# A nanobody against a DUF177 domain-containing protein

The target is a DUF177 domain-containing protein from Saprospirales.

Target sequence: MKLRCAENSVRLRVSRSDLDRLDLEGRVQDRVGLPDGGSLVFALYLTEEAVDYQVHWRENTLSVGLPAAAGRSWIATDEVGLEERLPLPGGGALHLLVEKDFPCKHQPEVDRADTFTELAEKIQREE

Starting nanobody, numbered sequentially along the chain: DVQLQASGGGSVQAGGSLRLSCVASQNITDGFVLGWYRQVPGSQRERVALIFRDYIRYAGSVEGRFTISRDNAKNSIYLQMNNLKPEDSAVYYCRAASNNIYWGQGTQVTVSS

Structure prediction before any mutation:
Amino acid sequence: MKLRCAENSVRLRVSRSDLDRLDLEGRVQDRVGLPDGGSLVFALYLTEEAVDYQVHWRENTLSVGLPAAAGRSWIATDEVGLEERLPLPGGGALHLLVEKDFPCKHQPEVDRADTFTELAEKIQREE
Amino acid sequence: DVQLQASGGGSVQAGGSLRLSCVASQNITDGFVLGWYRQVPGSQRERVALIFRDYIRYAGSVEGRFTISRDNAKNSIYLQMNNLKPEDSAVYYCRAASNNIYWGQGTQVTVSS
């Protein structure tokens, strides 16, 4: 799973393996180990308890919650991703994107086997 | 609450066919993702097939041999399994999922060589 943060946005990109774990277990996460012994954890989960998308930061973990119905329909279809803007305290919004990972030009062949190659063609046609 | 009852499992020789059925206790709307999963003892449960509206997906290992379908009038989900192989032996579970997940109790499929 890949995390990108820029310009007050959080973007998660999920591989085929990540999507299968999300479907079966309702949660998938990844860890970035740091030289000082700490780590950054980022997670994607399905929630039955909320109607809205959720983003939480606790104990070095960035957790992104999808409403379970929306997440499960996204898993089952060929839709590339989900997008939402979450209001911030004091004004403005967090731009949240959760997307299926598709191959890029410089990606190693072994990493491409775990991506959504069929979606790369669809996206090129729609542009 | 949706209750699911799976049936149609059994023992067959390799190359044989079985049809699994799953009956829901209430209407399953177009908002549900319906599927069949299977589990071999000691392994993680794996997705075999999904159906959601016009979308149908299969695991690569079963594509071309298995067919998922639904019958709204009978409130039922089916898995037609053709050209069965010993590696298809597992407990098969139906699932209906929207905001909540509902599982059937499973039905044993055993394929002998």
């Amino acid at each position: 799973m890949k995390l990108r943060c820029a310009e007050n946005s959080v973007r998660l990109r999920v591989s085929r393996s990540d999507l299968d774990r999300l479907d079966l277990e309702g949660r998938v996460q990844d860890r970035v180990g740091l030289p000082d012994g700490g780590s950054l954890v980022f997670a994607l989960y399905l929630t039955e308890e909320a109607v809205d998308y959720q983003v939480h930061w606790r104990e070095n973990t960035l957790s992104v919650g999808l409403p379970a119905a929306a997440g499960r329909s996204w898993i089952a279809t060929d839709e590339v991703g989900l997008e939402e803007r979450l209001p911030l305290p004091g004004g403005g919004a967090l731009h949240l994107l959760v997307e299926k990972d598709f191959p890029c030009k410089h990606q190693p062949e072994v990493d491409r086997a775990d991506t959504f190659t069929e979606l790369a063609e669809k996206i090129q046609r729609e542009e | 609450d949706v209750q699911l009852q799976a049936s149609g499992g059994g023992s067959v020789q390799a190359g044989g066919s079985l049809r699994l059925s799953c009956v829901a206790s209430q209407n399953i709307t177009d908002g549900f993702v319906l599927g069949w999963y299977r589990q071999v003892p000691g392994s993680q449960r794996e997705r075999v097939a999904l159906i959601f509206r016009d979308y149908i997906r299969y695991a690569g290992s079963v594509e071309g041999r298995f067919t998922i379908s639904r019958d709204n009038a009978k409130n039922s989900i089916y898995l037609q399994m053709n050209n069965l192989k010993p590696e298809d032996s597992a407990v098969y579970y139906c699932r209906a999922a929207s905001n909540n997940i509902y599982w059937g109790q499973g039905t044993q499929v055993t394929v002998s060589s």

Every structure and binding outcome here is a prediction, and none has been measured.

## The CDR loops and target E48, R72 and A76

Problem: What does R53K/N100R do to the starting binder?

Solution: Predicted binding is stronger, and this variant becomes the parent sequence. In CDR3, N100 only grazes target E48 and R72, whereas the long, positive R100 lies against E48 and forms a salt bridge with it. Binder R57 also gains a hydrogen bond to the target's A76 backbone. CDR2 position 53 makes no lasting contact with either side chain, so R100 is the likelier cause, though it is not tested alone.

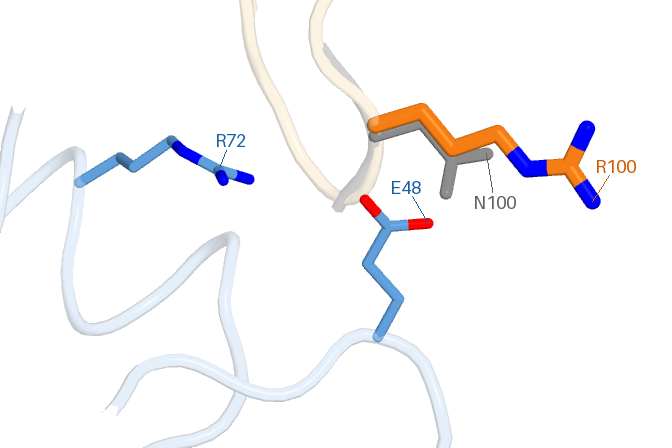
N100R near target E48 and R72, with the old side chain gray, the new one orange and target residues blue. Dashes in these pictures mark polar contacts in a single prediction; only those that persist from model to model count as bonds in the text.

Problem: How does R57W/S98Y compare with the new parent sequence?

Solution: It is expected to reduce affinity and is discarded. In CDR2, R57 hydrogen-bonds to the backbone of target A76 and T77, while W57 finds no stable partner. In CDR3, Y98 keeps serine's backbone hydrogen bond to target R72 and adds contact with A69, but binder N99 leaves target E48. Either substitution could be responsible.

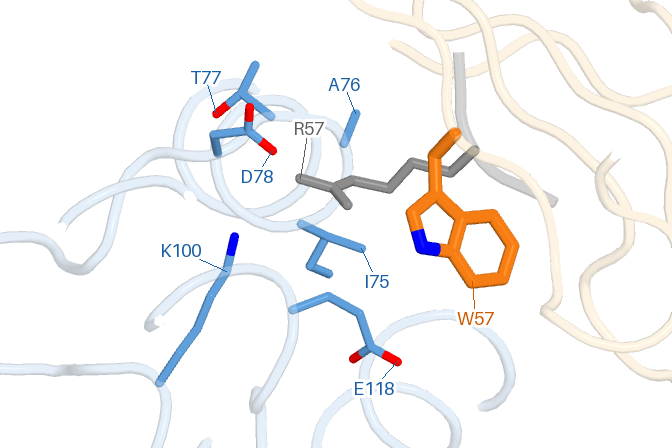
R57W beside target A76, T77 and D78.

Problem: Does I28L, in CDR1, matter?

Solution: It is predicted to be neutral, and the parent sequence stays. Neither hydrophobic side chain engages the target consistently.

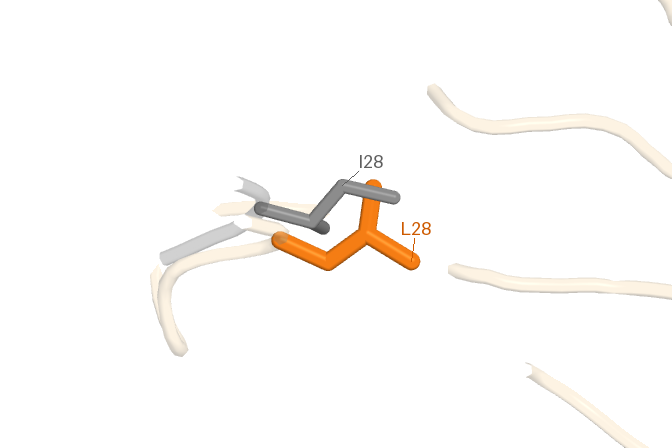
I28L, with no target residue near enough to draw.

Problem: What follows from S98Y/N99T in CDR3?

Solution: The pair is computed to be unfavorable and is dropped. Y98 again reaches target A69, and T99 retains the backbone hydrogen bond to R72 but loses asparagine's contact with E48. New framework contacts with target L24 do not compensate. Both Y98 variants lose the contact between position 99 and E48, which suggests that it matters.

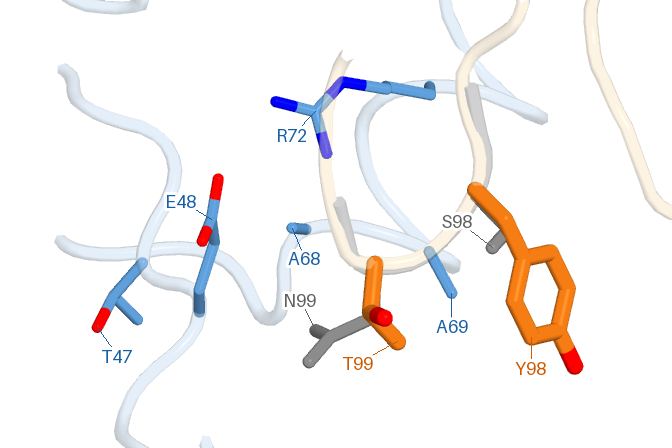
S98Y/N99T among target E48, A69 and R72.

## Binder positions facing target R72 and T77

Problem: How does Y55M/I101T fare?

Solution: Predicted binding is weaker, so the parent sequence stands. The broad ring of Y55 in CDR2 covers target T77 and D78, while methionine touches only T77. In CDR3, T101 replaces isoleucine's packing against target R72 with a hydrogen bond. Contacts with target L24 also rearrange, so the cause is uncertain.

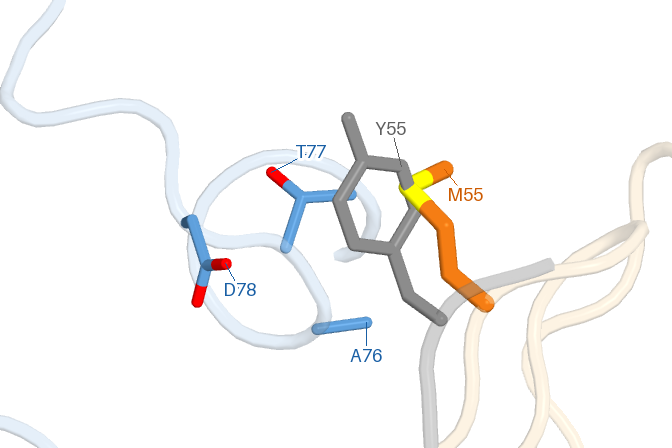
Y55M beside target A76, T77 and D78.

Problem: What is the effect of V33L/I101W?

Solution: It is predicted to be strongly deleterious and is discarded. In the parent sequence, V33 of CDR1 rests against target R72 and A76, and I101 against R72. With both enlarged, the binder cannot be placed reliably. Crowding around R72 is a plausible reason.

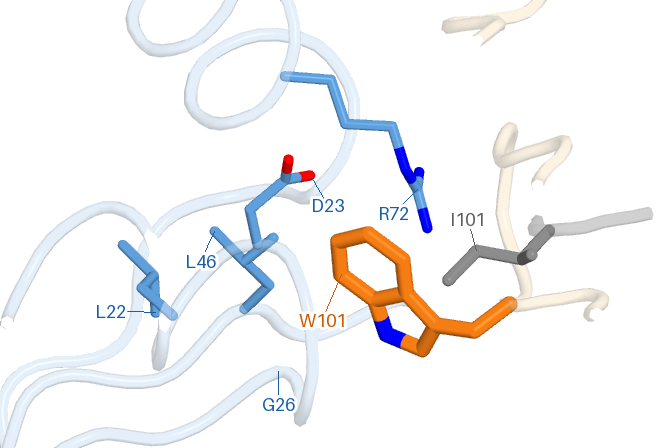
I101W near target D23 and R72.

Problem: What about Y55N/I101Y?

Solution: This variant is predicted to bind much worse and is set aside. The small, polar N55 keeps target T77 but loses D78, and Y101 still meets R72. Binder R57 gains contact with T77. These modest shifts do not explain so large a drop.

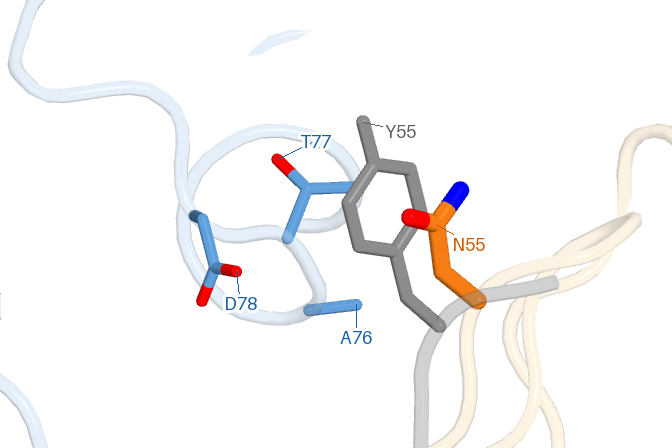
Y55N near target A76, T77 and D78.

Problem: How does the binder respond to N99I/I101V in CDR3?

Solution: The pair is expected to enhance affinity and is carried forward. I99 maintains contact with target E48, though the backbone hydrogen bond to R72 disappears, and the smaller V101 only brushes those residues. Framework Q44, R45 and W103 now close around target L24, while binder R57 loses its packing with A76. The binder may settle more comfortably, but the L24 contacts also appear with the unfavorable S98Y/N99T and cannot be the whole explanation.

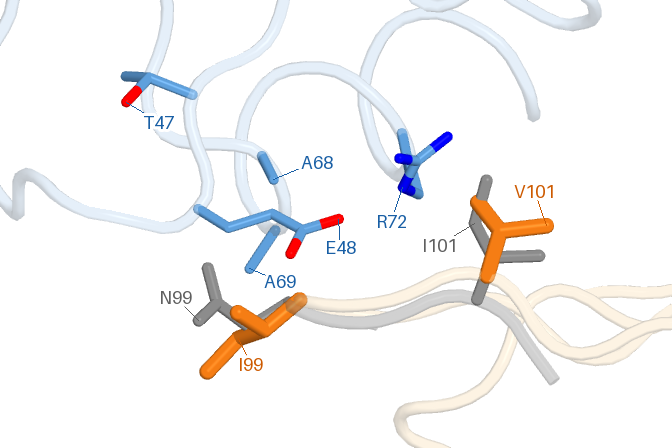
N99I/I101V near target E48, A69 and R72.

## CDR2 and target residues S73 to D78

Problem: What does L50Y do in this round?

Solution: It is predicted to be beneficial and joins the parent sequence. Leucine simply rests against target A76. Tyrosine preserves that contact and adds a hydrogen bond to the A76 backbone. A ring tipped with a hydroxyl probably suits this site because it offers both nonpolar surface and a polar partner.

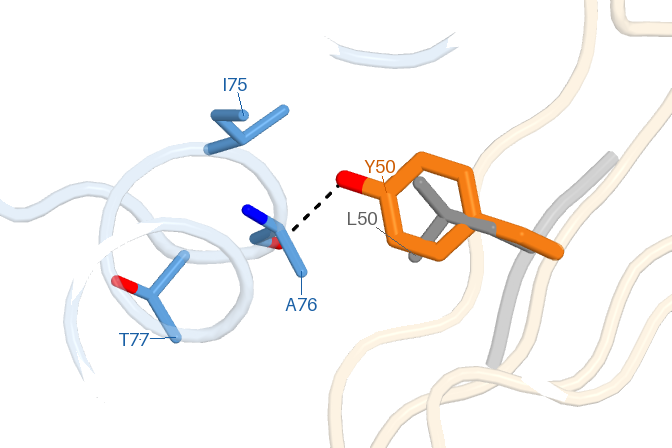
L50Y beside target I75, A76 and T77.

Problem: How does Y55S compare?

Solution: Predicted binding is weaker, and Y55 stays. Serine only skims target A76 and T77, where tyrosine covers T77 and D78. Binder Y50 also loses its hydrogen bond, and binder R95 and A97 lose packing against target D23 and R72. The ring may therefore help seat the whole interface.

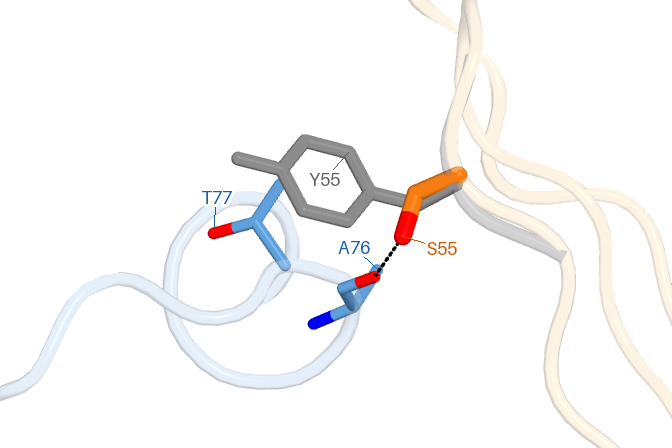
Y55S near target A76 and T77, with the earlier binder overlaid on the new pose.

Problem: What happens with F52P?

Solution: It is computed to be highly unfavorable and is not kept. F52 spreads across target S73, A76 and T77, but the proline variant yields no trustworthy complex. Proline removes the aromatic surface and restricts the backbone, and either effect could unseat CDR2.

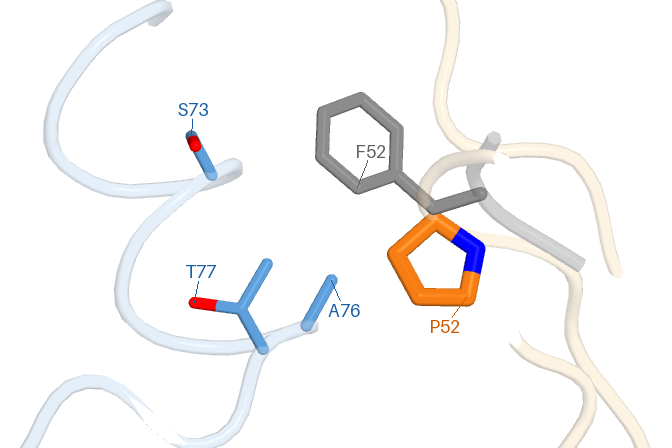
F52P modelled on the parent pose, near target S73, A76 and T77.

## CDR3 near target D23 and R72, and the CDR2 rings

Problem: What is the result of R95Y/S98M in CDR3?

Solution: The pair is expected to reduce affinity sharply and is dropped. R95 forms a salt bridge with target D23 and hydrogen-bonds to its backbone, while S98 makes a backbone hydrogen bond to R72. The variant has no dependable binding arrangement. Charge loss is a likely cause, though this round cannot separate the substitutions.

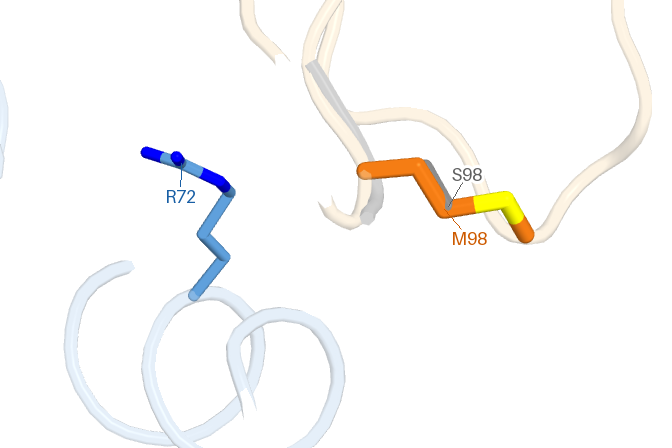
S98M modelled on the parent pose, beside target R72.

Problem: How does Y55V/V101T fare?

Solution: It is predicted to bind worse, leaving the parent sequence unchanged. V55 makes only glancing contact with target A76 and T77, apparently too short to replace the ring. T101 gains a hydrogen bond to target R72, but binder S98 loses its own, and binder R95 loses packing against target D23.

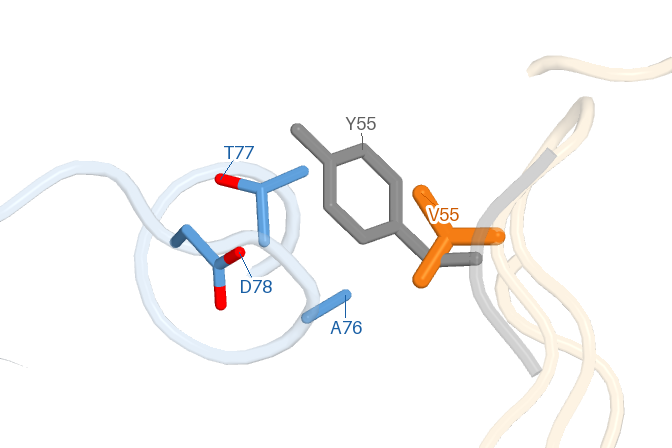
Y55V near target A76, T77 and D78.

Problem: What does R95Y do alone?

Solution: Predicted binding is far weaker, and R95 is retained. Again no reliable complex emerges, so this substitution suffices without S98M. Tyrosine would remove a positive charge close to target R72, but it cannot form the salt bridge with D23, which appears much more important.

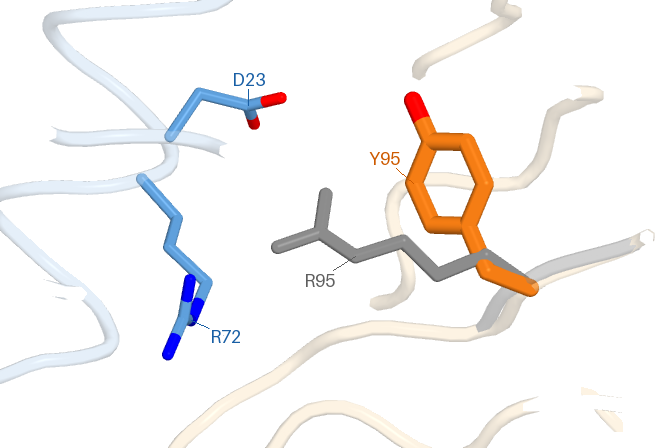
R95Y modelled on the parent pose, near target D23 and R72.

Problem: What is the effect of Y55W?

Solution: It is predicted to be neutral, so the parent sequence keeps tyrosine. Tryptophan lies against target T77 without contacting D78. This suggests that a large aromatic surface at T77 matters more than reaching D78.

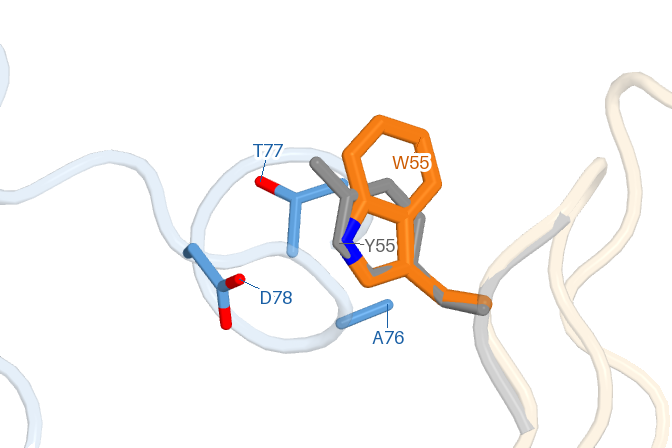
Y55W beside target A76, T77 and D78.

Problem: What follows from F52L/Y55A?

Solution: The pair is predicted to be severely deleterious and is discarded. L52 holds target S73 and A76 but loses T77, and A55 has no persistent contact. Binder Y37 and A97 also lose packing against target L24 and R72. Removing both rings from T77 probably loosens the interface, though their separate contributions are unknown.

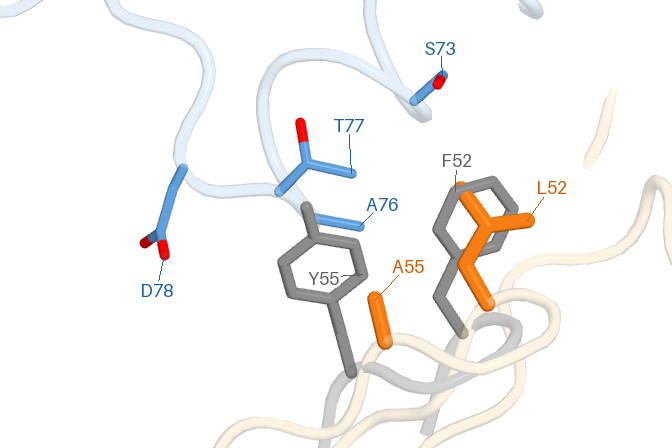
F52L/Y55A near target S73, A76, T77 and D78.

## What the target wants from a binder

The best design carries L50Y/R53K/N99I/N100R/I101V. It is predicted to bind far better than the starting nanobody, with a confidently modelled interface.

Final sequence: DVQLQASGGGSVQAGGSLRLSCVASQNITDGFVLGWYRQVPGSQRERVAYIFKDYIRYAGSVEGRFTISRDNAKNSIYLQMNNLKPEDSAVYYCRAASIRVYWGQGTQVTVSS

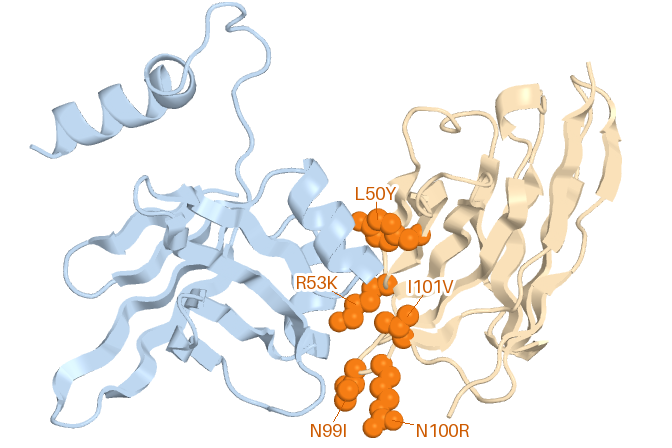
The final complex, with the target pale blue, the binder pale orange and substituted side chains as orange spheres.

The predictions favor positive side chains opposite the target's acidic residues. Binder R95 at D23 has the clearest support. R47 also pairs with D23, R100 with E48 and, in the final model, R57 with D78.

They also favor aromatic CDR2 residues over target S73 to D78: tyrosine at 50 to hydrogen-bond to the A76 backbone, phenylalanine at 52, and tyrosine or tryptophan at 55. In CDR3, the preferred combination is a small S98, a hydrophobic I99 against target E48 and a compact V101. Framework Y37, Q44, R45 and W103 surround target L24, although none is varied.

The predictions argue against replacing R95 with tyrosine, placing proline at 52 or shrinking the ring at 55. Bulky residues at 98 or 101, threonine at 101, and the substitutions V33L and R57W also appear only in variants predicted to bind worse, but always in pairs, so those warnings are less certain.